User: The target is RING finger protein 151-like, from Sycon ciliatum.

Target sequence: MAEYPEQAAALAAAEEALEAALALIARTTEEVELIAEATAALINKKKKAAENAPYPDEYTAMVTWPSNNMGGFDKEAFITPPAPELTCPVCRGVLRHPMRVVRCGHHFCHSCITEVLRRKEQCPMDRGSLSWNVLGDSNMQLEVDGSVKGRIGELLIMCERKVDGCTWTGPLSSYNAHVTRDHS

Starting minibinder: SAMARAFRQGVEDYFDDGNNEGLDEADLAELAAILDRLDELIERKDRHPLSEERVVRAYRRVFLGQ

Model: All structures and binding effects described here are computed predictions, not laboratory measurements.

User: What do the binder mutations Phe7Ile and Glu21Arg do?

Model: This candidate is predicted to bind far more weakly. In the parent sequence, Phe7 in helix 1 rests against target Ile35 and Thr39, while loop residue Glu21 only grazes target Ala49. The candidate has no reliable pose, so blaming the lost aromatic ring is only an inference.

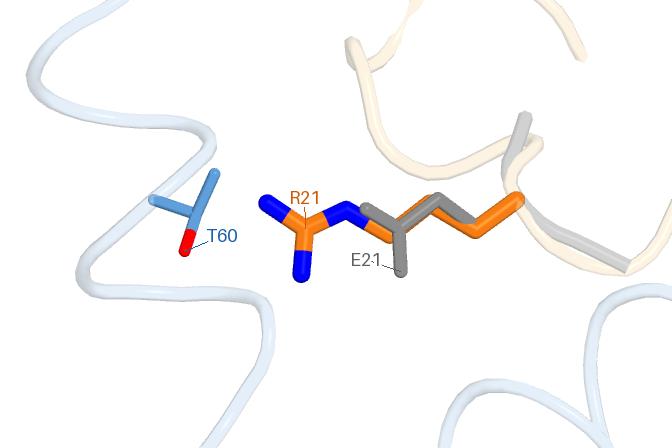
Glu21Arg near target Thr60, overlaid on the parent pose, with the old side chain gray, the new one orange and the target blue. These views use one predicted model apiece and draw its polar contacts as dashes; the text follows the consensus of the predictions, so the two can differ.

User: What about Arg44Lys with Tyr59Ile?

Model: The pair is expected to reduce affinity sharply. In helix 2, Lys44 keeps only the salt bridge to target Glu31. In helix 3, Ile59 loses tyrosine's hydrogen bond to target His110 and its packing against target Leu142, and the binder shifts. Isoleucine probably lacks the necessary reach and polarity, though either mutation could be responsible.

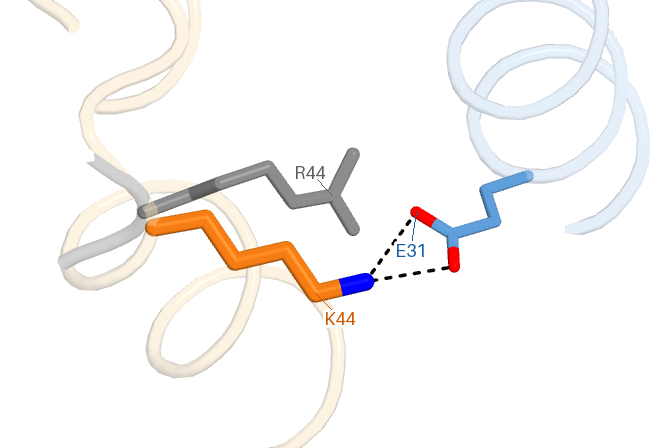
Arg44Lys beside target Glu31, with the old binder overlaid on the new pose.

User: How does Asn19Asp fare?

Model: It outperforms the parent sequence in silico and is carried forward. Either residue in this loop only brushes target Lys46, although a negative charge may suit that lysine. Elsewhere, binder Met3 gains contact with target Met140 and binder Asp13 with target His110.

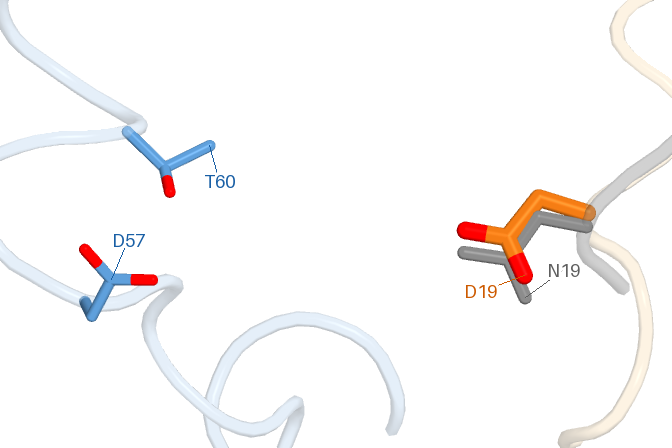
Asn19Asp with target Asp57 and Thr60.

User: And Leu38Gln?

Model: It is predicted to destabilize the complex and is dropped. Both side chains reach from helix 2 to target Ile35, but a polar amide is probably a poorer partner for that hydrophobic residue. Binder Gln9 also loses its contacts with target His97.

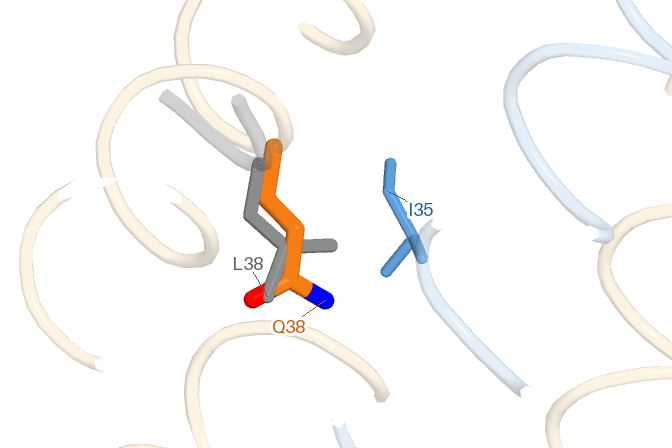
Leu38Gln beside target Ile35.

User: What happens with Gln9Asn?

Model: Predicted affinity is about the same, so the parent sequence stays. The shorter amide in helix 1 still hydrogen bonds to target Lys149 and the backbone of target His97 and Pro98, and still lies against target Met99 and Val144. The shared chemistry plausibly explains the tie.

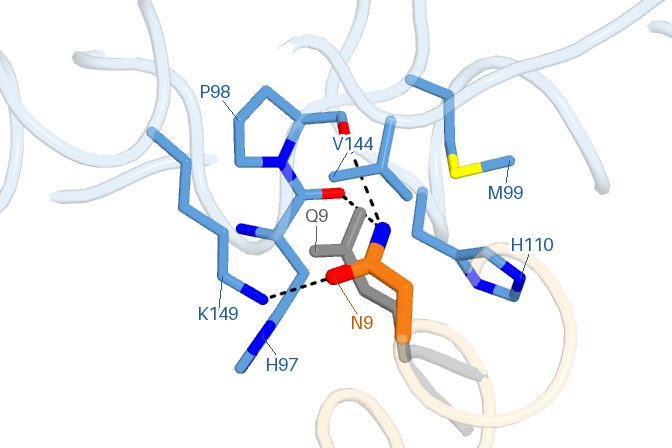
Gln9Asn among target His97, Pro98, Met99, Val144 and Lys149.

User: What do Arg54His and Phe63Tyr do together?

Model: They are expected to enhance affinity, and both helix 3 mutations join the parent sequence. His54 gives up arginine's hydrogen bond to target Thr29 but nestles against target Thr28, Thr29 and Val32. Tyr63 retains phenylalanine's contact with target His110 and its backbone hydrogen bond to target Arg118. Broader packing by the compact histidine may help, but neither mutation is tested alone.

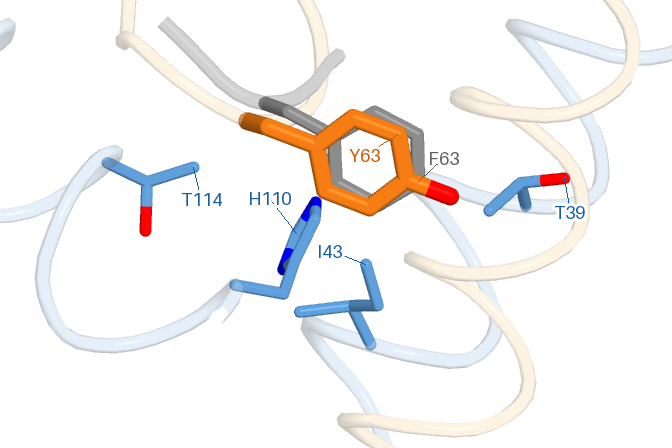
Phe63Tyr with target Thr39, Ile43, His110 and Thr114.

User: How about Arg57Lys?

Model: It performs comparably in silico and is not kept. Neither side chain at this helix 3 position touches the target consistently, and the charge is preserved, which fits the lack of effect.

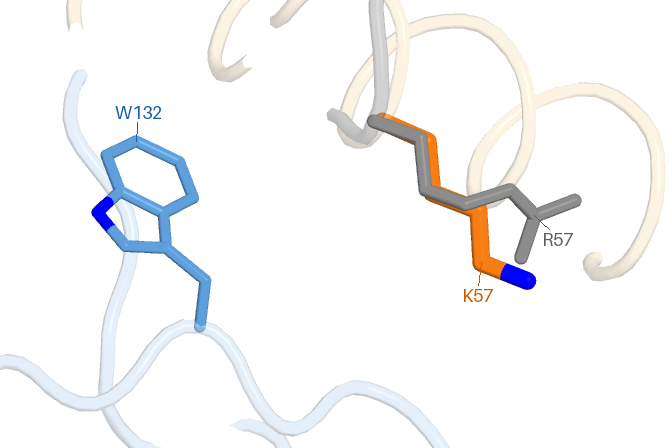
Arg57Lys near target Trp132.

User: What comes of Gln9Glu with Asp13Tyr?

Model: Expected affinity is essentially unchanged, and the parent sequence stands. Glu9 forms a salt bridge with target Lys149 and hydrogen bonds to target His97, but loses glutamine's bonds to the target backbone. Nearby in helix 1, Tyr13 gains packing against target Arg96 while losing aspartate's hydrogen bonds to target His110 and Ser111. The gains and losses may cancel.

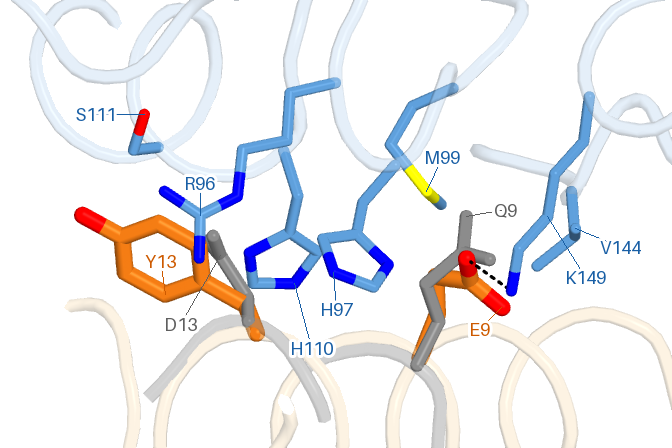
Gln9Glu and Asp13Tyr with target Arg96, His97, His110, Ser111 and Lys149.

User: And Val11Asn with Arg61Lys?

Model: This candidate underperforms severely in silico. In the parent sequence, Val11 in helix 1 just skims target Thr39, and Arg61 in helix 3 lightly touches target Glu33, Ala36 and Glu37. The candidate cannot be placed with confidence, and such faint contacts do not explain so large a drop.

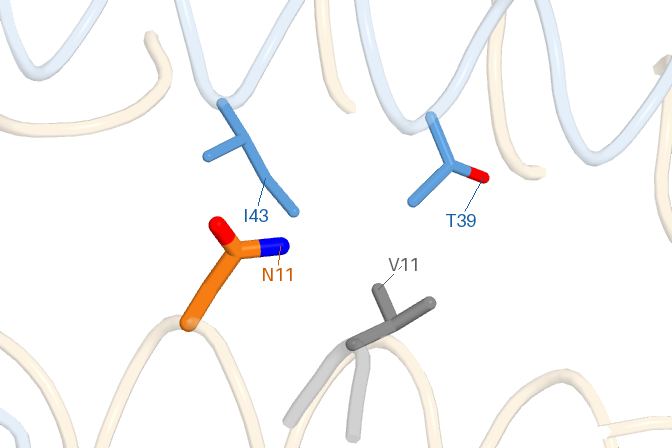
Val11Asn overlaid on the parent pose, near target Thr39 and Ile43.

User: What does Asp27Phe do?

Model: It is predicted to bind about as tightly, so Asp27 stays. The ring in helix 2 forfeits a salt bridge to target Lys45 but lies across target Leu42, Lys45 and Lys46. Binder Glu30 takes over the salt bridge, which may compensate.

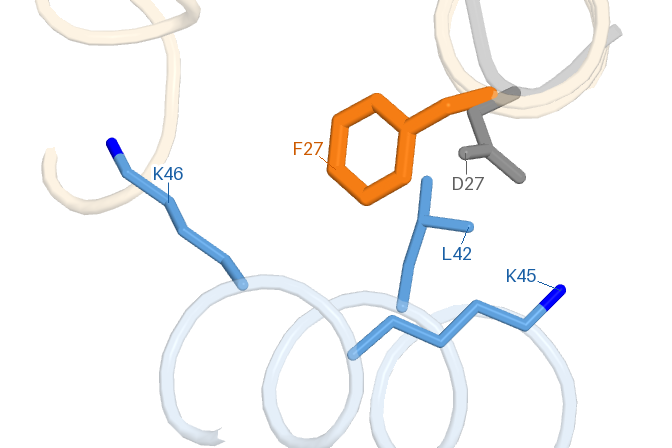
Asp27Phe against target Leu42, Lys45 and Lys46.

User: How do Leu31His and Tyr59Gln fare?

Model: They are predicted to destabilize the complex greatly, and no dependable pose emerges. In the parent sequence, Leu31 in helix 2 meets target Leu42, while Tyr59 engages target His110 and Leu142. Another large loss on replacing Tyr59 suggests that it matters, although putting a polar histidine against leucine could also hurt.

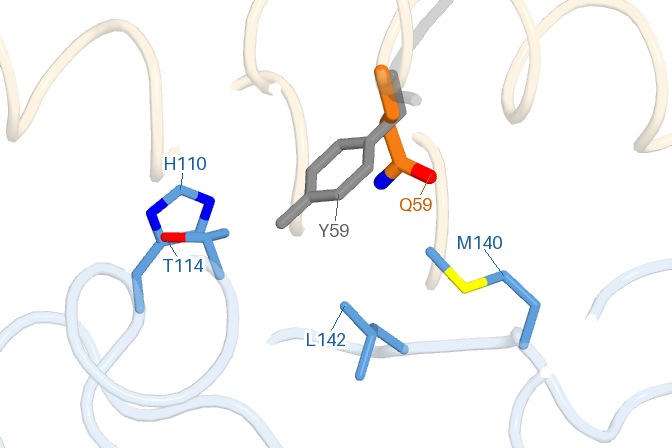
Tyr59Gln overlaid on the parent pose, with target His110, Thr114, Met140 and Leu142.

User: What about Tyr14Trp with Glu52Arg?

Model: The candidate is predicted to bind more weakly and is set aside. Trp14 in helix 1 still touches target Ile43 and adds target Lys47, but loses the hydrogen bond to target Arg118, plausibly because it lacks tyrosine's hydroxyl. Loop residue Glu52 has marginal contact with target Gln141, and Arg52 finds no lasting partner. The two effects cannot be separated.

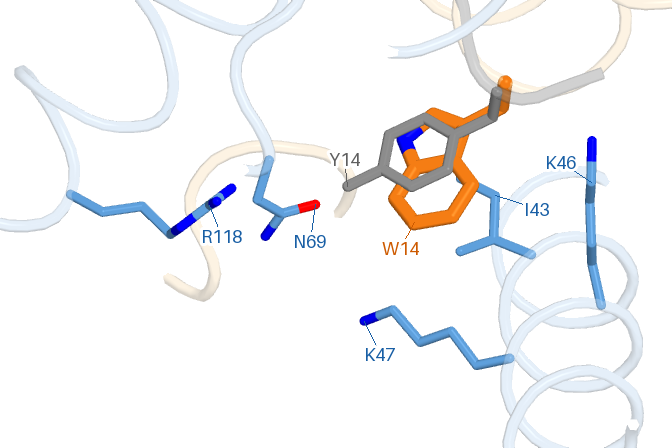
Tyr14Trp with target Ile43, Lys46, Lys47, Asn69 and Arg118.

User: What happens with Gln9Glu and Arg44Val?

Model: Together they are predicted to stabilize the complex, and this candidate becomes the parent sequence. Glu9 again pairs with target Lys149. Val44 hardly reaches the target, giving up arginine's bonds to target Thr28 and Glu31 but removing a positive charge beside target Arg27. Binder Arg37 now bridges to target Glu31. Better charge matching at both sites is a plausible explanation, though neither mutation can take sole credit.

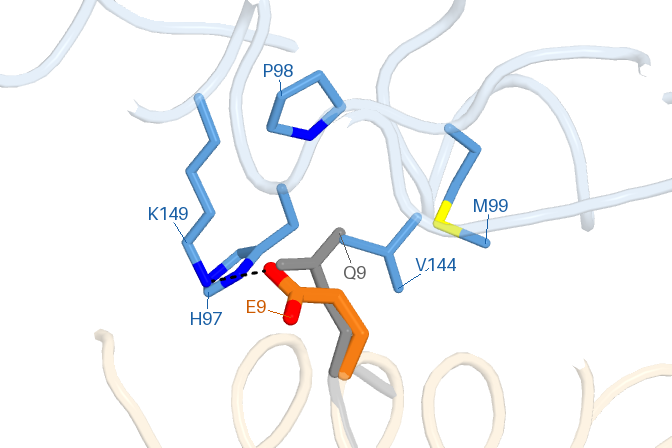
Gln9Glu among target His97, Pro98, Met99, Val144 and Lys149.

User: And His54Asp with Val56Leu?

Model: These mutations are expected to reduce affinity greatly. Asp54 hydrogen bonds to target Thr29, but loses contact with target Val32 and brings a negative charge near target Glu33. Also in helix 3, Leu56 loses valine's packing against target Asn139 and Met140 and merely grazes target Ser138. Repulsion and poorer fit may both contribute.

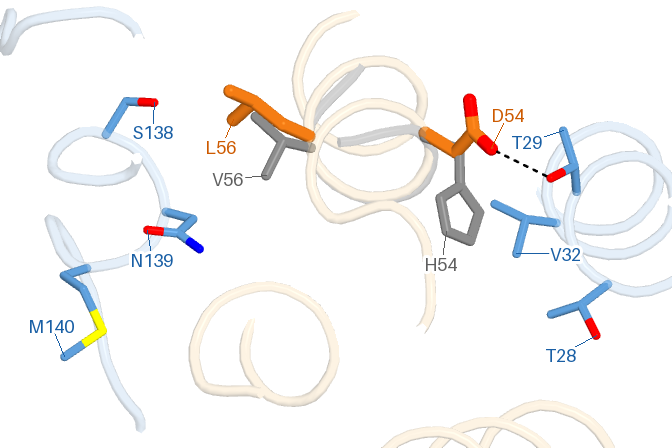
His54Asp and Val56Leu with target Thr28, Thr29, Val32, Ser138, Asn139 and Met140.

User: How about Glu9Asn with Ala58Phe?

Model: The pair underperforms by a wide margin in silico, with no trustworthy pose. Asn9 cannot form glutamate's salt bridge to target Lys149. Ala58 in helix 3 sits just within reach of target Val32 and Ala36. Since asparagine is tolerated at position 9 in an earlier candidate, crowding by phenylalanine seems the likelier cause, but this is unproven.

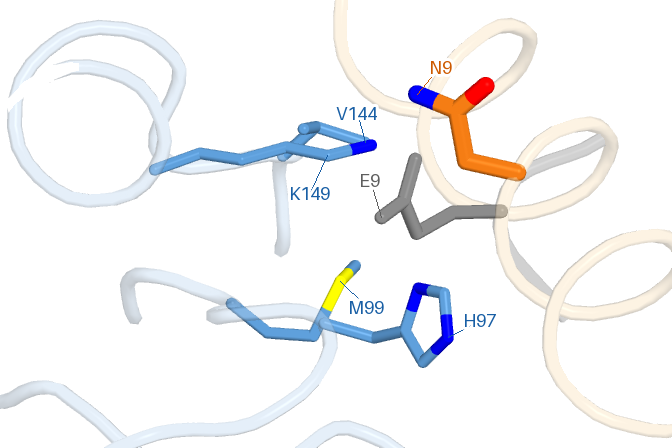
Glu9Asn overlaid on the parent pose, with target His97, Met99, Val144 and Lys149.

User: Where does that leave the design?

Model: The best candidate carries Gln9Glu, Asn19Asp, Arg44Val, Arg54His and Phe63Tyr, and is predicted to bind far more tightly than the starting minibinder, with a confidently modelled interface.

Final sequence: SAMARAFREGVEDYFDDGDNEGLDEADLAELAAILDRLDELIEVKDRHPLSEEHVVRAYRRVYLGQ

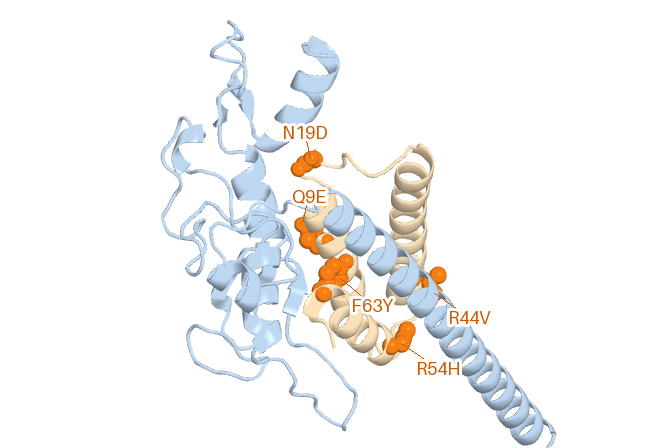
The whole final complex, with the target pale blue, the binder pale orange and the mutated side chains as orange spheres.

User: What does this target want from a binder?

Model: The predictions favor aromatic and aliphatic side chains along the target's helical surface from Thr28 to Ile43, supplied by binder Phe7, Tyr14, Phe15, Ile34, Leu38 and Leu41. Binder His54 adds a compact ring there, while Met3 and Val56 cover target Met140. Binder Tyr14, Tyr59 and Tyr63 combine ring packing with hydrogen bonds around target His110 and Arg118.

They also favor complementary charges. Binder Glu9 and Glu12 face target Lys149, and binder Asp17 and Asp27 face target Lys46 and Lys45, with binder Asp19 nearby. Binder Arg37, Arg60 and Arg61 meet target glutamates. Binder position 9 also accepts an amide, and position 27 a ring.

The predictions disfavor glutamine at binder position 38. With less certainty, because the mutations come in pairs, they argue against replacing binder Phe7, Tyr14 or Tyr59, putting an acid at position 54, or adding bulk at position 58.